Engineer: The target is the tail assembly chaperone from Bifidobacterium: MSDTINLTPTPRTPDADQRPIRIQYGDVKMDLPRLDDSTQLPIELIIAGMGAASQGWDNLDNEQKMAFMATILAFLTKQYPKFARELDRKSGDKVRDLGLIFDAWATATTELDPKA

The starting design is a 94-residue minibinder: LRELRREEREIRREIRRLDERIERFIERKLEGEPEGGEERARDRYRYFMLNFLAYVYLDRVREILAQPDPDIEEARELLRRAREHIERVERAVN

Structure prediction before any mutation:
Amino acid sequence: MSDTINLTPTPRTPDADQRPIRIQYGDVKMDLPRLDDSTQLPIELIIAGMGAASQGWDNLDNEQKMAFMATILAFLTKQYPKFARELDRKSGDKVRDLGLIFDAWATATTELDPKA
Amino acid sequence: LRELRREEREIRREIRRLDERIERFIERKLEGEPEGGEERARDRYRYFMLNFLAYVYLDRVREILAQPDPDIEEARELLRRAREHIERVERAVN
């Protein structure tokens, strides 16, 4: 008998529209998941987003807002290290350029799925 | 300057009303479902992630307008983006 409790991960259900959001920054191309796709985003972002959604944005203090934004940006730079290097190598204003990427990512997310 | 501050407050109220409509929509959609709690949490996450960008733009407008020499054109652009974003989310809900 095994002493290990075995759990089977829930199978991922195919989404009818699985096309990635394609963003190019400098010479780096990224295929980003939809910002609202809980199956492709890391669990840390899902937990942070559920917590923030439960409170509402205006009920967060500034430190909580910065932590949430930092979680999103940390995912982006960790998952796409070529982007992080391109940002370091070419950007004259890294904070502004991160904002541009996030803006494009969020805007494209809202435009792709009218089911909501 | 006073006009822009008023516009920022009006847009923020509009997005709060949208959030309330979204919450009511989620509750009605899943009323009576035995597994509704998990689906409600997932839907709240989805709409929050689609919608919070408008709040971020409005927070930035407040920061700009609090400066001694505010960049009025940037504030106007962010207000425009906030309205545009709210409209996109509203279409997705309706």

What does the site look like?

Analyst: It is mostly helical, with nonpolar target residues such as I46, M50, W57, F68 and F102, and acidic ones such as D36, D58, D103 and E111. The binder lays its second helix across this surface, with further contacts from its first and third. All the structures and binding effects discussed here come from computed predictions, and none is measured.

Engineer: The first step is the replacement M49Y in the binder. What happens?

Analyst: M49Y is expected to hurt. The methionine, on helix 2, rests against the target's L35, D36 and F68. The variant has no reliable pose, but a rigid ring may fit poorly where a slim, flexible chain lies. The starting design remains the reference, the best so far, on which each step builds.

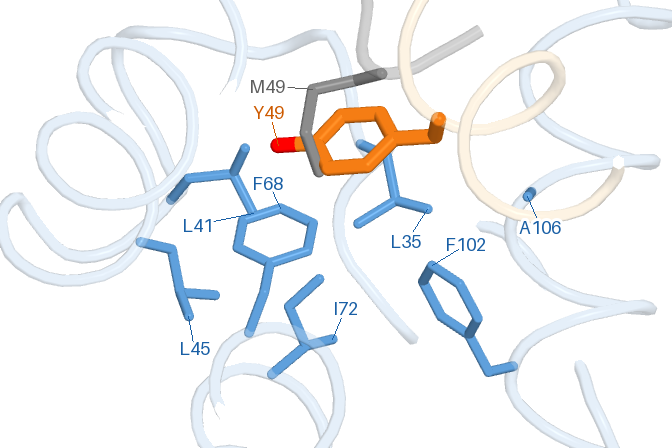
M49Y is shown near target L35, L45, F68 and I72, with the old side chain gray, the new one orange and target residues blue. Dashes in these pictures mark polar contacts in a single prediction; the text goes by what most predictions agree on, which may be fewer bonds.

Engineer: What about its neighbour, with L50N?

Analyst: L50N is predicted to bind far worse. The leucine touches target D36, T109 and T110. Where the asparagine sits is uncertain, though a polar amide is probably a poor substitute for that nonpolar packing.

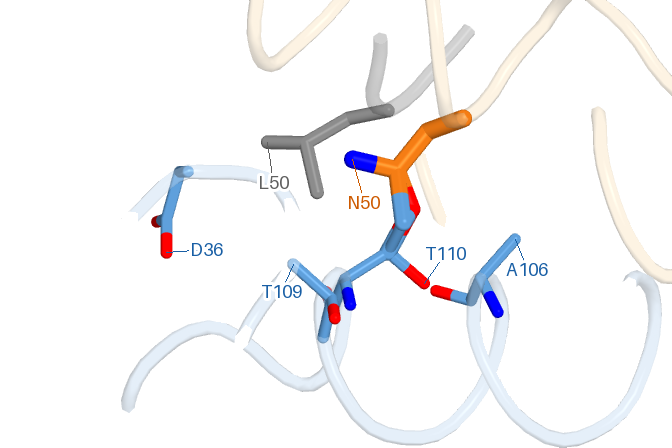
L50N is shown with target D36, A106, T109 and T110.

Engineer: How does R46F fare?

Analyst: It is expected to reduce affinity. Binder R46, also on helix 2, forms salt bridges with target D36 and D113, while lying near the like-charged target R34. The variant cannot be placed with confidence, but losing those bridges plausibly outweighs any relief from repulsion.

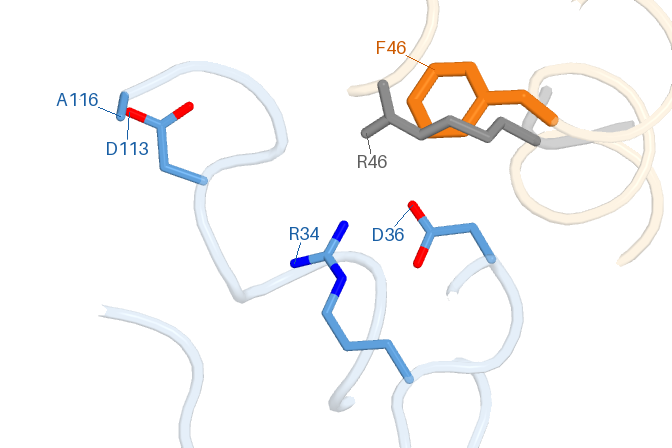
R46F appears beside target R34, D36 and D113.

Engineer: And R42S together with M49W?

Analyst: That pair is predicted to bind much more weakly. On helix 2, binder R42 only grazes target S38, whereas the methionine meets target L35, D36 and F68. Tryptophan's bulk is a reasonable suspect, given the tyrosine result, but there is no dependable pose and neither replacement is tested alone.

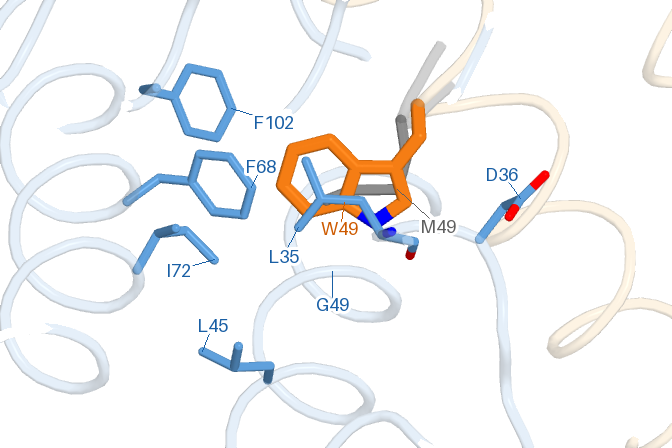
M49W is drawn among target L35, D36, F68 and I72.

Engineer: What does M49E do?

Analyst: M49E is expected to hurt badly. Glutamate is close to methionine in size, but would bring a negative charge beside target D36 and the nonpolar L35 and F68. The pose is again unresolved. My inference is that this position needs a side chain that is both slender and nonpolar.

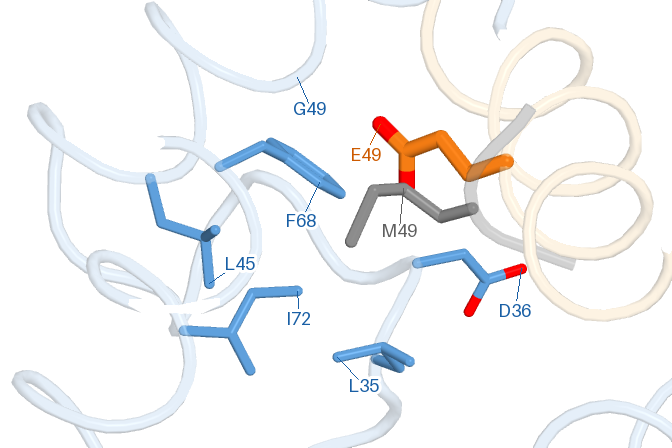
M49E, laid onto the earlier design's pose, is shown with target L35, D36 and F68.

Engineer: How about Y45V?

Analyst: Y45V is predicted to bind worse. This helix 2 tyrosine hydrogen-bonds to the backbone of target L35 and spreads over target D36, S38, I46, G49 and M50. Valine reaches only G49 and M50, so it seems too short for the patch. Binder R46 also loses its salt bridge to target D36, along with its proximity to target R34.

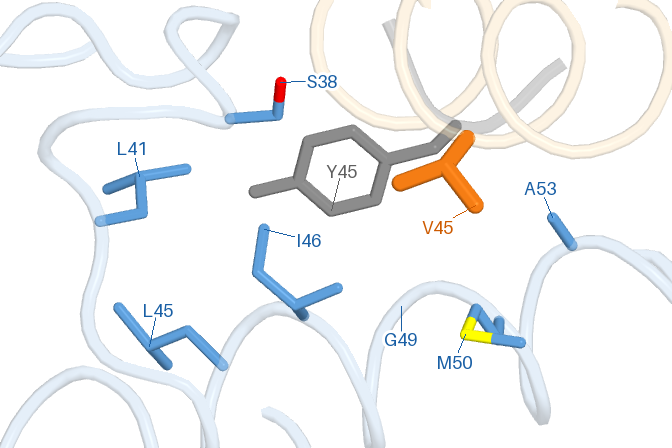
Y45V is shown against target S38, I46, G49 and M50.

Engineer: What comes of F52L?

Analyst: F52L is expected to enhance affinity greatly. From the middle of helix 2, leucine meets the same target residues as phenylalanine: W57, F68 and F102. Elsewhere, binder R46 is no longer close to target R34, and binder V56 loses touch with target W57. These contacts do not readily explain so large a gain, though a smaller, branched side chain may settle more comfortably among the aromatic rings. This variant becomes the reference.

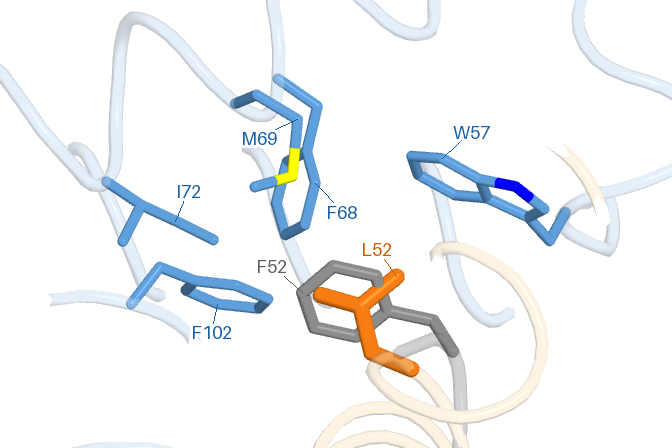
F52L is drawn with target W57, F68, M69 and F102.

Engineer: With that leucine in place, what does Y55F do?

Analyst: It is predicted to bind more weakly. Binder Y55, further along helix 2, lies against target W57 and D58, while phenylalanine keeps only W57. The salt bridge from binder R88 to target E111 also disappears. The hydroxyl may suit this partly polar spot, although no hydrogen bond is modelled for it. The tyrosine stays.

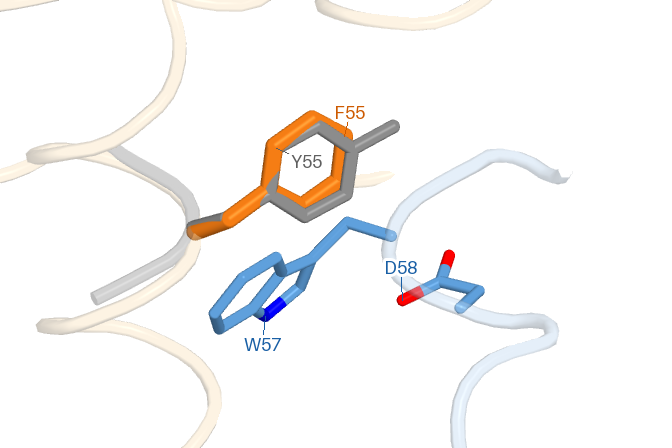
Y55F appears next to target W57 and D58.

Engineer: And R88G, on helix 3?

Analyst: R88G is expected to hurt. The arginine leans on target T110 and E111 and pairs with the latter's charge, whereas glycine scarcely reaches T110. Binder Y57 gains packing against target D103, apparently too little to compensate. Glycine may also loosen the helix. The reference is unchanged.

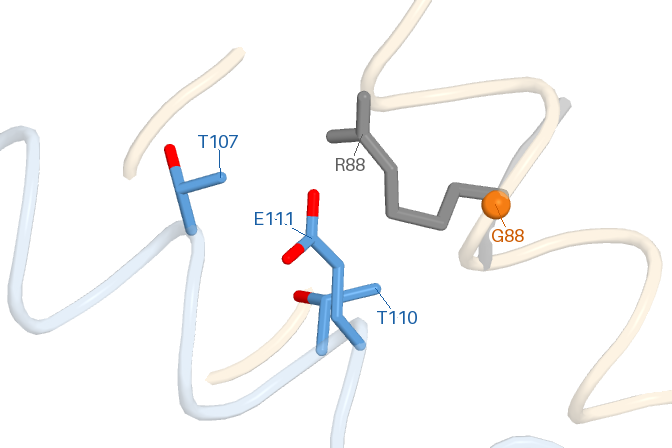
R88G is shown with target T107, T110 and E111.

Engineer: What if Y55F is combined with R60M?

Analyst: Together they are predicted to bind far worse. The phenylalanine here keeps contact with target W57 and D58, but binder R88 again loses its bridge to target E111. In the reference, R60 on binder helix 2 forms a salt bridge with target D103, and methionine finds no lasting contact in its place. Since Y55F alone costs less on the same reference, losing that charge pair probably adds to the damage.

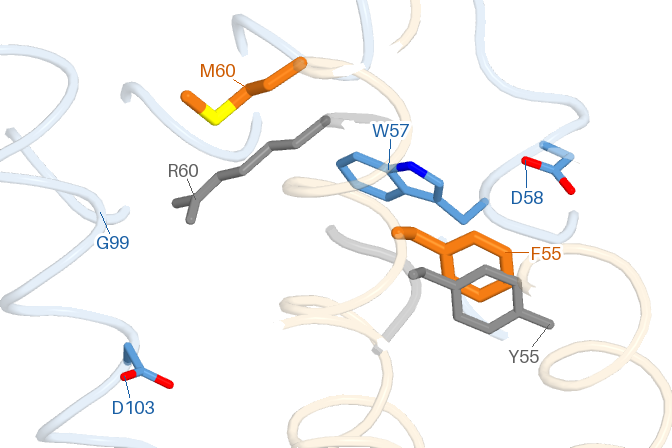
Y55F and R60M are drawn with target W57, D58 and D103.

Engineer: How does L53W turn out?

Analyst: L53W is expected to reduce affinity sharply. The helix 2 leucine sits against target F102, D103, A106 and T107. Tryptophan gives up T107 and reaches target M69, while binder L52 loses target F102 and binder R46 comes near target R34 again. The large ring seems to disturb its neighbour's packing, and the leucine is kept.

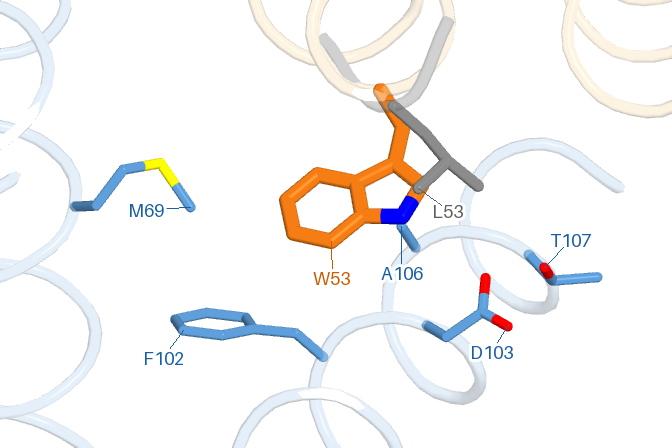
L53W appears among target M69, F102, D103, A106 and T107.

Engineer: What about E33R with Y45F?

Analyst: That combination is predicted to bind more tightly. Binder position 33 is in a loop and makes no persistent target contact with either side chain. At binder position 45, phenylalanine gives up the hydrogen bond to target L35 and trades target L45 for L41, while still covering D36, S38, I46, G49 and M50. Set beside the valine result, this suggests that the ring matters more than the hydroxyl. However, E33R could contribute through long-range attraction to an acidic target, so neither gets sole credit. Both enter the reference.

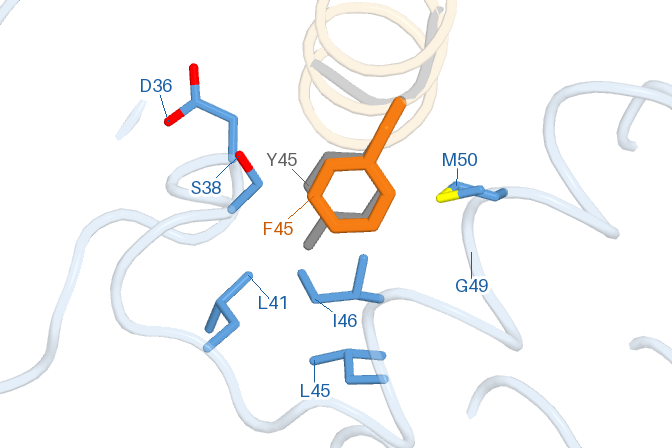
Y45F is shown with target D36, S38, L41, I46 and M50.

Engineer: What does Y55F do on this background?

Analyst: Here it is expected to hurt severely. The tyrosine still touches target W57 and D58, and the variant has no trustworthy pose, so contacts cannot explain the larger penalty. The direction agrees with the earlier steps that remove this hydroxyl, and the tyrosine remains.

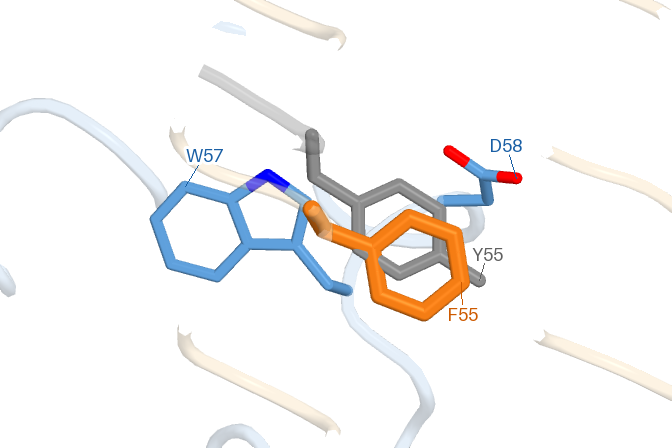
Y55F is drawn beside target W57 and D58.

Engineer: And R46F on the same reference?

Analyst: It is predicted to bind much more weakly. The arginine lies against target D36 and forms a salt bridge with it, despite target R34 nearby. Phenylalanine only brushes D36, and the neighbouring binder F45 loses target D36 and S38. The charge pair may therefore hold this part of the helix against the target's loop. The arginine stays.

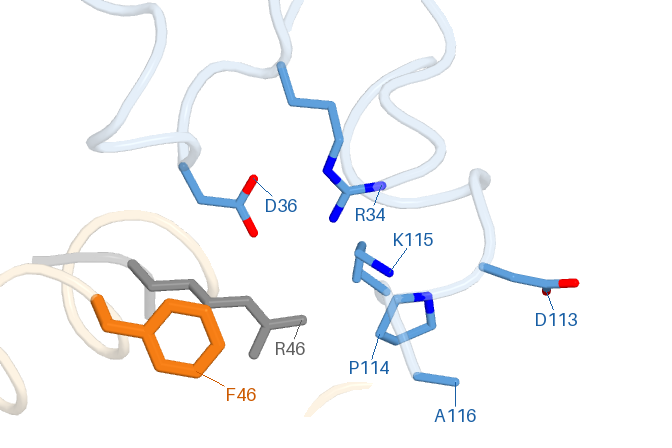
R46F is shown near target R34, D36, D113 and A116.

Engineer: What happens with N94D?

Analyst: N94D is predicted to bind about equally well. This is the binder's C-terminal residue, and neither asparagine nor aspartate holds a contact with the target, which fits the lack of effect. It is not carried forward.

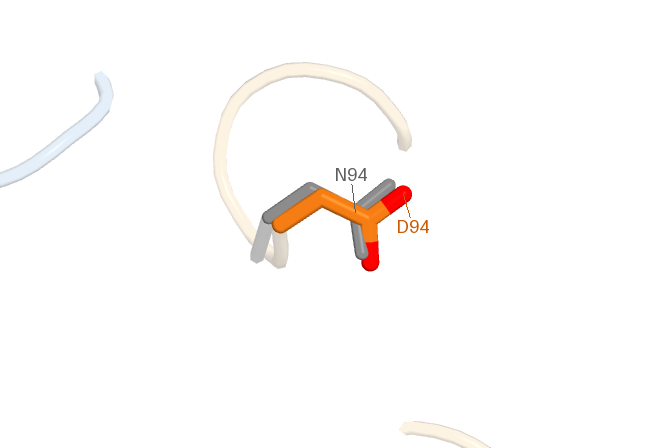
N94D is shown with no target residue close enough to draw.

Engineer: How about E8Q, on helix 1?

Analyst: E8Q is expected to help. Neither side chain engages the target steadily, but contacts shift elsewhere. Binder R44 gains target A53, and binder L52 gains target M69. Against that, binder R12 and R16 lose their salt bridges to target D58, binder D19 approaches that same negative charge, and binder L50 loses target T110. This mixture does not explain the result. Removing a negative charge may simply suit an acidic target. The replacement joins the reference.

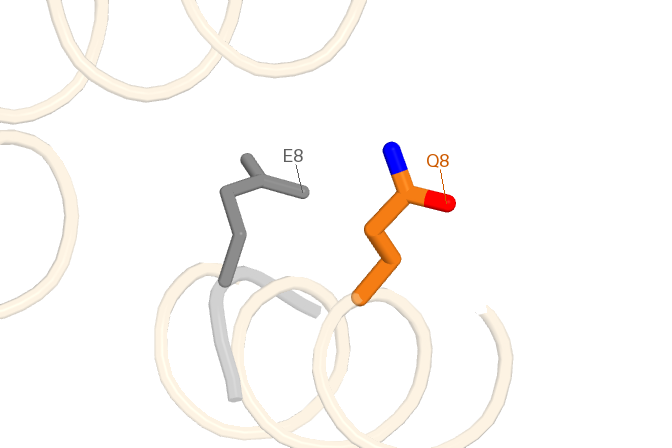
E8Q is shown with the old binder laid onto the new pose and no target residue near enough to draw.

Engineer: Which design ranks best overall?

Analyst: The one carrying E8Q, E33R, Y45F and F52L, which is predicted to bind far better than the start and has a confidently modelled interface. Its sequence is: LRELRREQREIRREIRRLDERIERFIERKLEGRPEGGEERARDRFRYFMLNLLAYVYLDRVREILAQPDPDIEEARELLRRAREHIERVERAVN

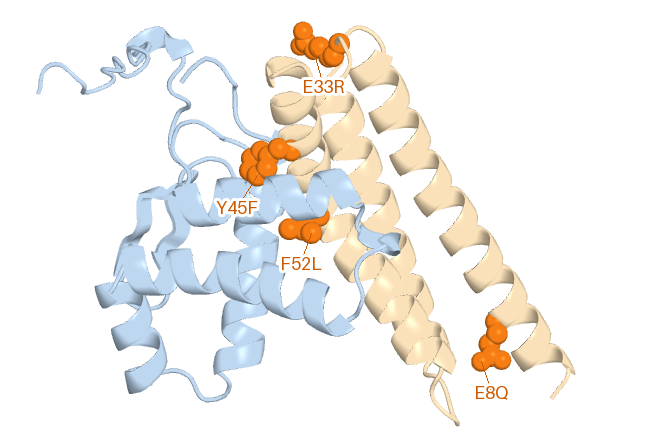
The whole final complex is shown with the target pale blue, the binder pale orange and the side chains that differ from the start as orange spheres.

Engineer: So what does this target want from a binder?

Analyst: The predictions favor a second helix with a carefully sized nonpolar face. That means an aromatic ring at binder position 45 over target I46, G49 and M50, a slender methionine at binder position 49, and leucines at 50, 52 and 53. The clearest gain is leucine at 52, against target W57, F68 and F102. Binder F48 shares this face, though no step tests it.

Around that core, they favor polar partners for the target's acidic residues: binder R46 for target D36, binder Y55 with its hydroxyl near target W57 and D58, binder R88 by target E111, and probably binder R60 for target D103. Some of those contacts come and go between models. Less negative charge away from the interface may also help, although N94D shows that charge does not matter everywhere.

They disfavor large rings at binder positions 49 and 53, an acid at 49, a polar amide at 50, a short side chain at 45, and stripping the rim of its arginines or the hydroxyl at 55.